# Side-chain swaps in a nanobody against a HIT domain-containing protein

Target, a HIT domain-containing protein: MPETPQQLYERVADALQMPPLEEWDSWPFEGDIRPKRLHPPEPEPRIQGQDGVDCGACSKPDSEYLWANERWRLMAPEPSGLPVIVLLEPRAHHAGPADLPDDLAREQGVMLGLVERAVLSVGEIARVHIGRWGEGAEHLHWWFIARPAEFGQLRSSFAEIWDSVLPPTPTDVWQDNLARVVRHLEAHAPA

Starting nanobody, numbered sequentially rather than by an antibody scheme: EVQLLESGGGEVQPGGSLRLSCAASGFTVDIHFMSWYRQAPGKQREWVSTINVIGGTKYAESVKGRFTISRDNAKNTLYLQMSSLRAEDTAVYYCAKGASSDGFGRPGFPSWGQGTLVTVKP

Every structure and outcome here is computed, and none has been confirmed by experiment.

## V53→L

Once V53→L is introduced, the nanobody is predicted to become a weaker binder. In CDR2, V53 rests against target W174 and makes a backbone hydrogen bond to target Q175. With leucine, the binder can no longer be placed reliably, which suggests little room for a longer side chain. The starting design remains the parent, the best design so far and the basis for the next mutant.

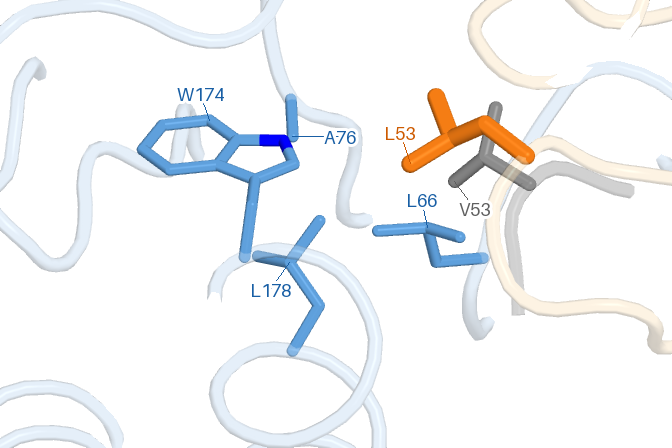
V53→L, with the old side chain in gray, the new one in orange, and target L66, A76, W174 and L178 in blue. These views use one predicted model apiece and draw its polar contacts as dashes; the text follows the consensus of the predictions, so the two can differ.

## D102→K

The predicted effect of D102→K on affinity is beneficial. This CDR3 aspartate has no lasting contact with the target, whereas lysine lies against target E78. Nearby, binder S101 gains a backbone-to-backbone hydrogen bond with E78, and binder F104 meets target I145 and E160. Replacing a negative charge with a positive one probably lets the loop settle beside the glutamate. This mutant becomes the parent.

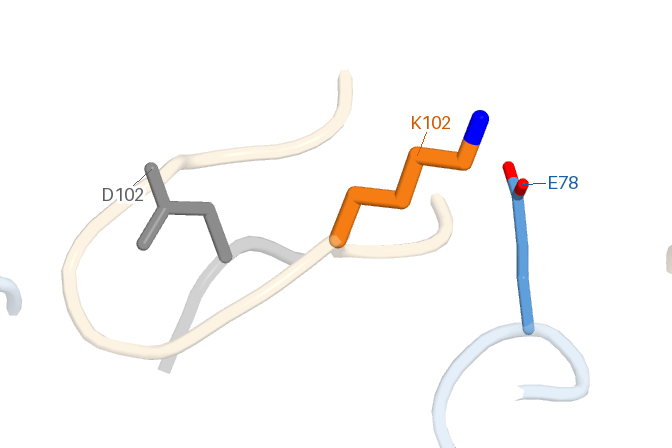
D102→K beside target E78, with the old binder laid onto the new pose.

## V53→Y

The computed outcome of V53→Y is a large loss of binding to the target. Valine's fit against target W174 gives way to a complex with no dependable arrangement. Tyrosine, like leucine, is larger than valine, so crowding is again the likely cause.

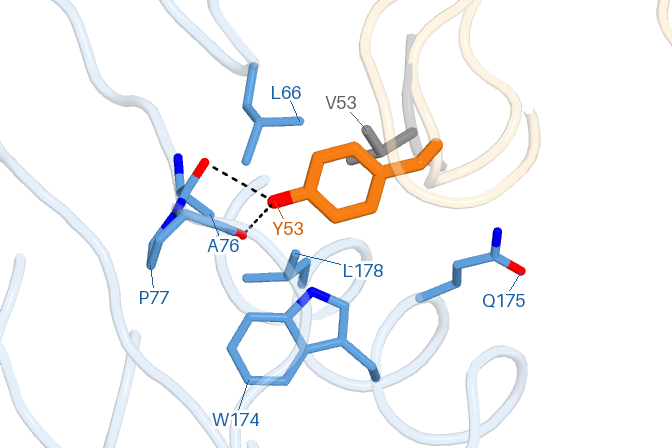
V53→Y among target L66, A76, P77, W174, Q175 and L178.

## I31→E

I31→E is expected to strongly disfavor complex formation. In CDR1, I31 nestles against target P79, T171 and W174, while the glutamate mutant finds no convincing position on the target. Burying a carboxylate against proline and tryptophan rings would cost it its water without supplying a countercharge.

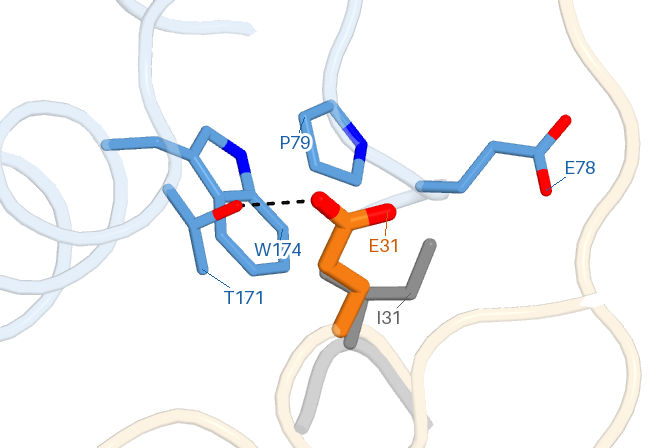
I31→E with target E78, P79, T171 and W174.

## S100→I

For the S100→I mutant, modelled binding is weaker than that of the parent. Serine in this CDR3 position touches target E78, and isoleucine reaches target P77 as well. However, binder H32 loses its contact with E78, binder S101 loses its backbone bond to it, and binder F104 leaves target I145. The branched side chain seems to gain its contact by displacing its neighbors.

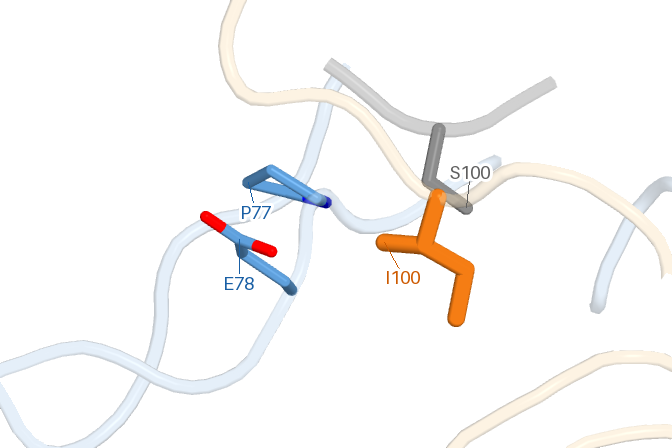
S100→I next to target P77 and E78.

## H32→K

With H32→K in place, the nanobody is predicted to become a much weaker binder. The parent's CDR1 histidine leans on target E78, so lysine might seem a natural partner, yet the mutant has no reliable bound structure. Side-chain shape may matter more here than opposite charge.

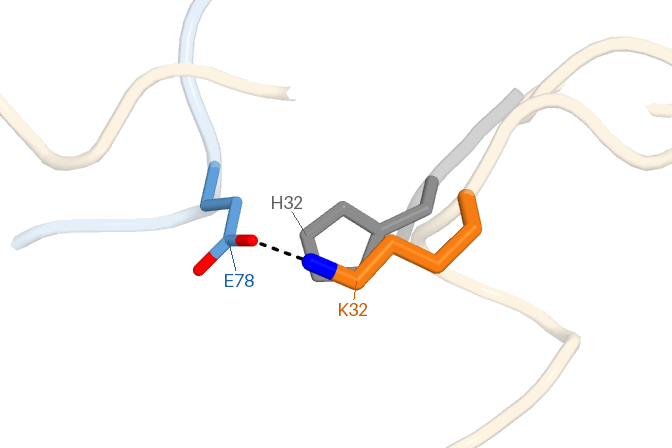
H32→K alongside target E78.

## D30→Y

The expected effect of D30→Y on affinity is detrimental. This CDR1 position keeps its backbone hydrogen bond to target Q175, and the ring adds a contact with target T171. The contacts do not explain the loss, a reminder that touching more surface need not help.

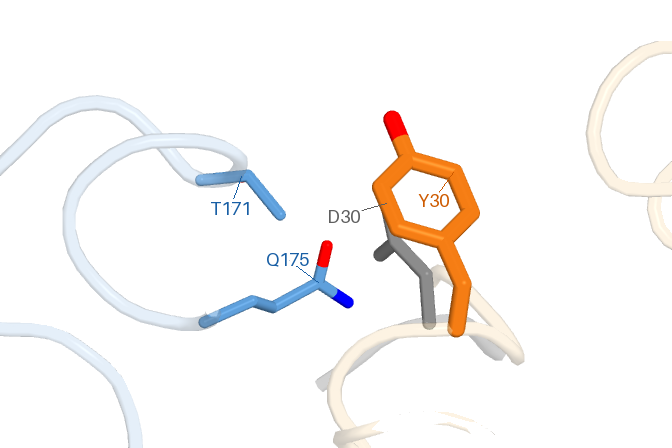
D30→Y near target T171 and Q175.

## H32→Y

The predicted outcome of H32→Y is a loss of binding. Tyrosine lies against target E78 as histidine does, but binder S101 loses its backbone bond to that glutamate, and binder K102 no longer touches it. The larger CDR1 ring may interfere with the way CDR3 approaches their shared partner.

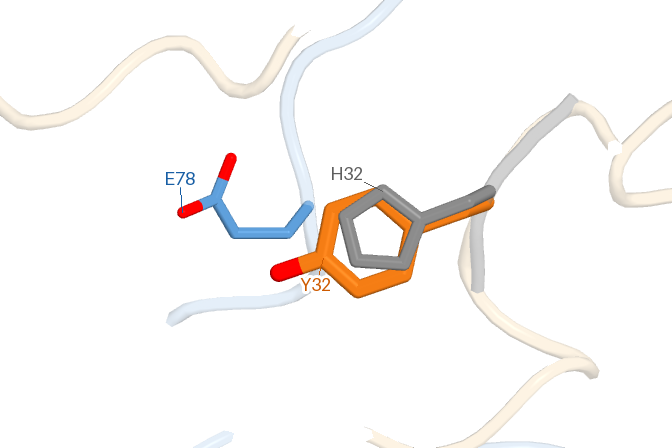
H32→Y beside target E78.

## F33→L

F33→L likely disfavors complex formation, according to the prediction. The CDR1 phenylalanine spreads across target S63, E64, Y65 and L66, of which leucine retains only E64. Binder N52 picks up a contact with L66, apparently too little to compensate. Hydrophobicity alone seems a poor substitute for a broad, flat ring.

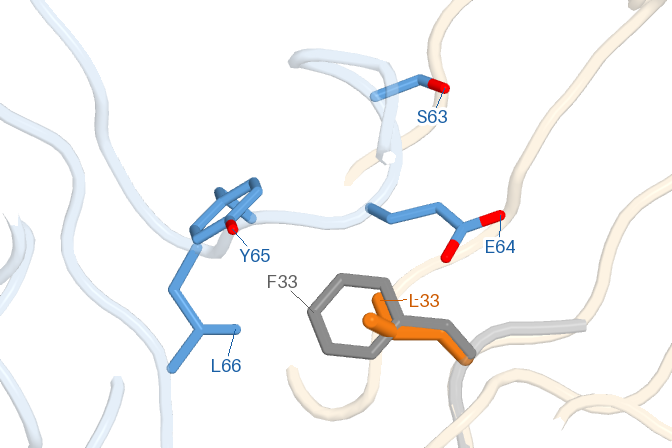
F33→L with target S63, E64, Y65 and L66.

## V53→P

For the V53→P mutant, computed binding is stronger than that of the parent. Proline preserves the contact with target W174 and the backbone bond to target Q175, while over in CDR3, F104 gains target I85 and D163. Unlike leucine and tyrosine, proline is compact, and its ring may also hold CDR2 in a favorable shape. The parent now carries D102→K + V53→P.

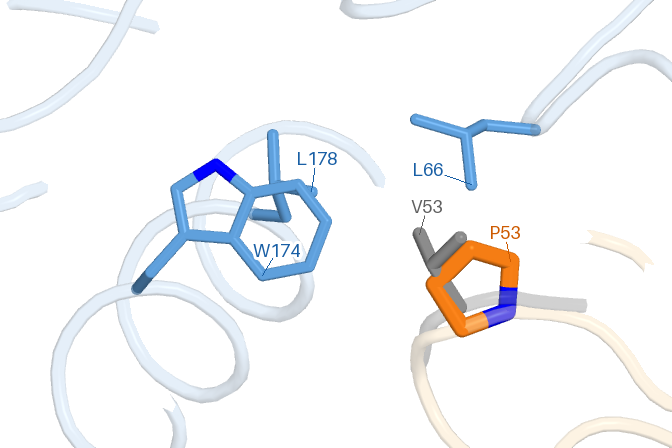
V53→P among target L66, W174 and L178.

## T50→D

Once T50→D is introduced, the nanobody is expected to bind far more weakly. T50 in CDR2 sits against target S63, and with aspartate there the complex no longer takes a well-defined form. S63 lies between the target's D62 and E64, so charge repulsion is a plausible reason.

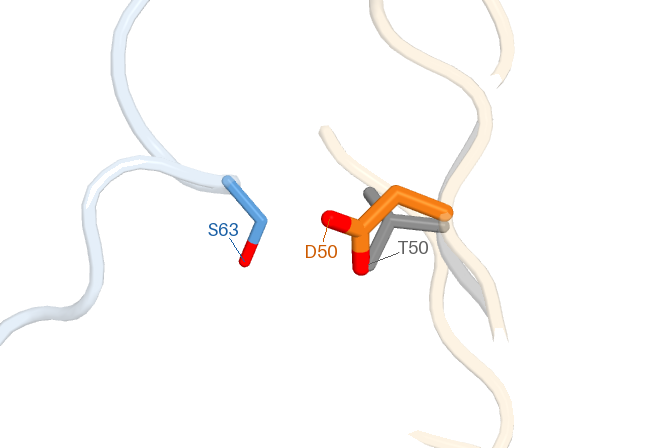
T50→D next to target S63.

## H32→Y alongside P53

In the proline-containing parent, the predicted effect of H32→Y on affinity is strongly detrimental. Both histidine and tyrosine touch target E78 and hydrogen-bond to it here. The difference again appears in CDR3, where S101 loses its backbone bond to E78 and F104 loses target I85 and D163. A swap can preserve its own contacts while disturbing another loop's.

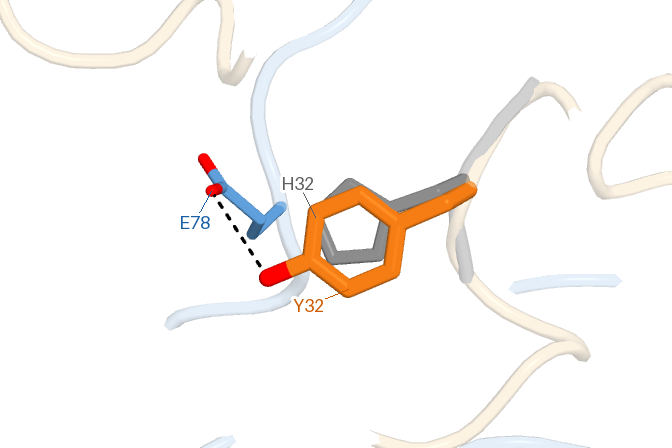
H32→Y shown with target E78.

## S101→I

The modelled outcome of S101→I is a gain in binding to the target. Serine contributes only its backbone bond with target E78. Isoleucine keeps that bond and extends from CDR3 to target M75, P77 and L87, apparently covering a nonpolar patch that serine leaves unused. The swap joins D102→K + V53→P in the parent.

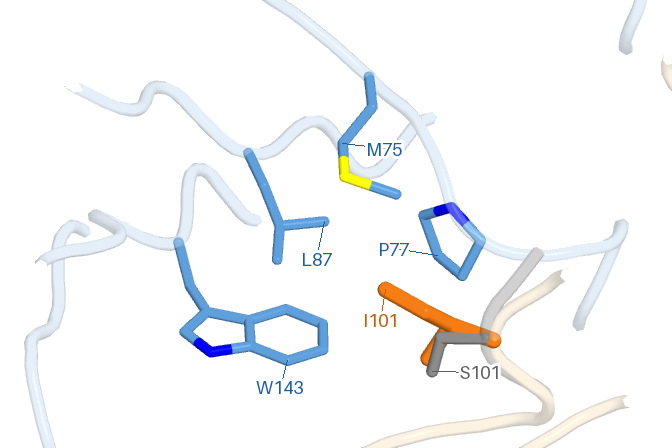
S101→I among target M75, P77, L87 and W143.

## F33→K

F33→K is predicted to weigh heavily against complex formation. Lysine forms a salt bridge with target E64 but gives up target S63, Y65 and L66, although binder I54 now reaches L66. As with leucine, the likely cost is the loss of the ring's broad coverage, which an exposed charge pair does not repay.

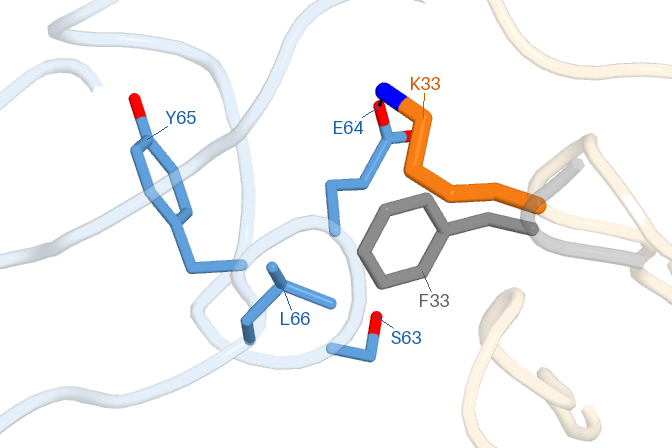
F33→K alongside target S63, E64, Y65 and L66.

## F104→I

For the F104→I mutant, expected binding is weaker than that of the parent. Either side chain at this CDR3 position touches target I85, W143, I145, E160 and D163, so the contacts alone offer no explanation. The aromatic ring may simply fill the space better.

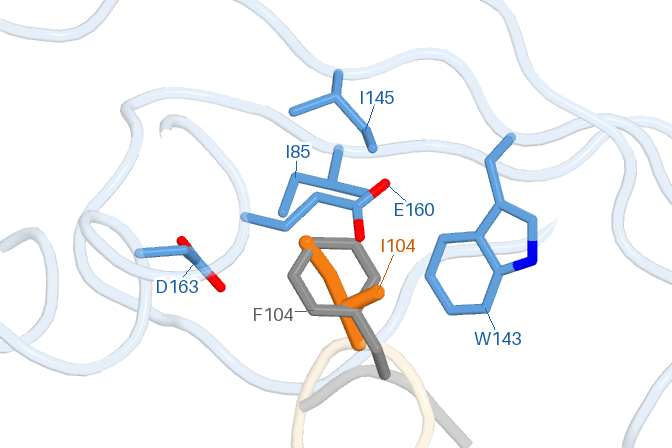
F104→I among target I85, W143, I145, E160 and D163.

## I31→D

With I31→D, the nanobody is predicted to become a much weaker binder. The parent's isoleucine lies against target E78, P79, T171 and W174, while the mutant's placement is uncertain. This echoes the glutamate swap: a largely nonpolar site bordered by E78 appears to reject an acid of either length.

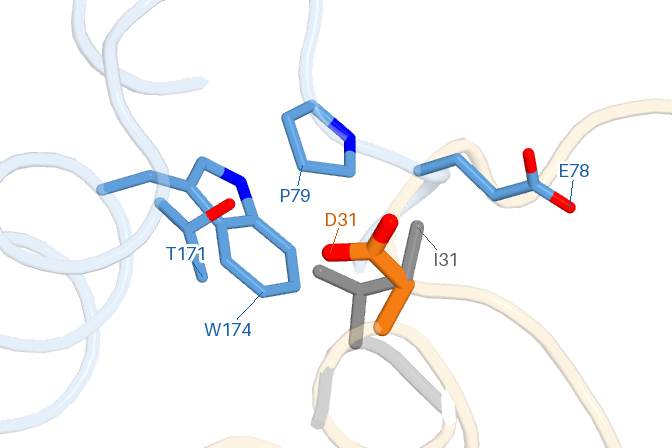
I31→D laid onto the parent's pose, with target E78, P79, T171 and W174.

## H32→Q

No real effect on affinity is expected from H32→Q. Glutamine trades histidine's packing against target E78 for a hydrogen bond to it. Taken with lysine and tyrosine, this suggests that the position suits a medium-sized, neutral polar side chain. The parent keeps histidine.

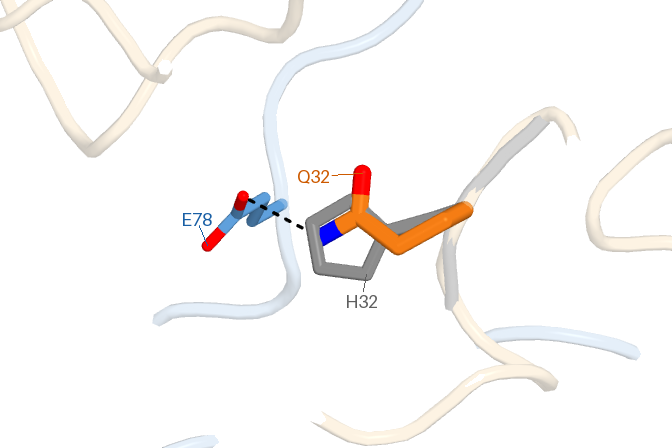
H32→Q next to target E78.

## I54→Q

The computed outcome of I54→Q is a large loss of binding. From CDR2, I54 lies along a target helix at Q175, L178, A179 and V182, and glutamine leaves the binder without a trustworthy docking position. That mostly hydrophobic face probably offers an amide few hydrogen-bond partners.

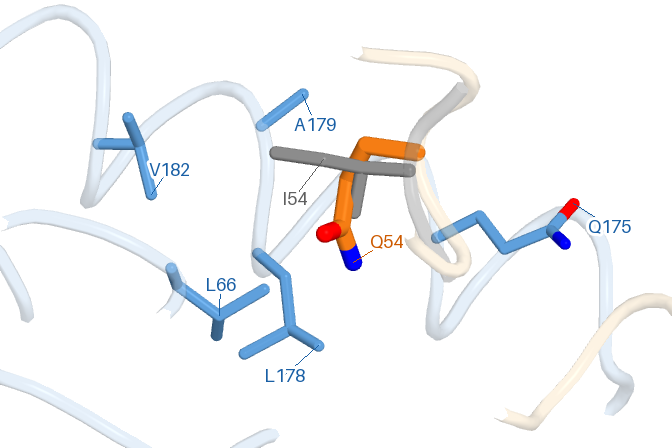
I54→Q laid onto the parent's pose, with target Q175, L178, A179 and V182.

## D102→K + V53→P + S101→I

The best design of the series carries D102→K + V53→P + S101→I. It is predicted to bind far better than the start, and its interface is modelled with confidence.

Final sequence: EVQLLESGGGEVQPGGSLRLSCAASGFTVDIHFMSWYRQAPGKQREWVSTINPIGGTKYAESVKGRFTISRDNAKNTLYLQMSSLRAEDTAVYYCAKGASIKGFGRPGFPSWGQGTLVTVKP

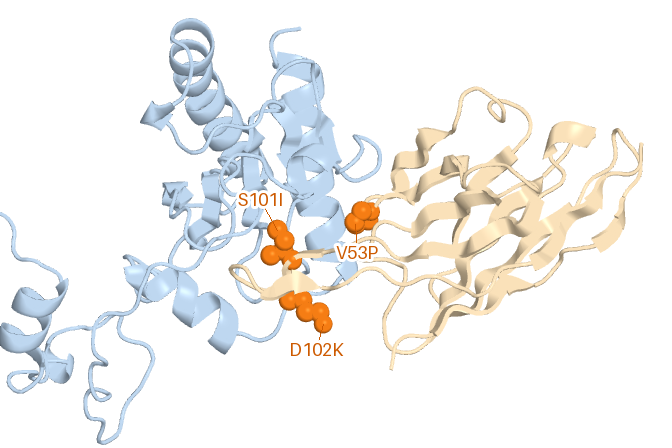
The whole final complex, with the target pale blue, the binder pale orange and the side chains that differ from the start as orange spheres.

## What this target wants from a binder

The predictions favor well-fitted hydrophobic side chains on all three binder loops. Isoleucine suits position 31 against target P79 and W174, position 54 along the helix bearing target L178 and V182, and position 101 over target M75, P77 and L87. Phenylalanine is preferred at 33, across target S63 to L66, and at 104, by target I85, W143 and I145. Position 53, beside target W174, calls for a compact residue, with proline the best of those tried.

The polar side of the interface centers on target E78. Here the predictions favor a binder with lysine at 102, a small serine at 100, histidine or glutamine at 32, and an intact backbone hydrogen bond from 101.

They disfavor acids at binder positions 31, 50 and 102, glutamine at 54, lysine at 32 or 33, and added bulk at 30, 32, 53 or 100. A new contact or salt bridge is unlikely to help if it costs the packing and backbone bonds already in place.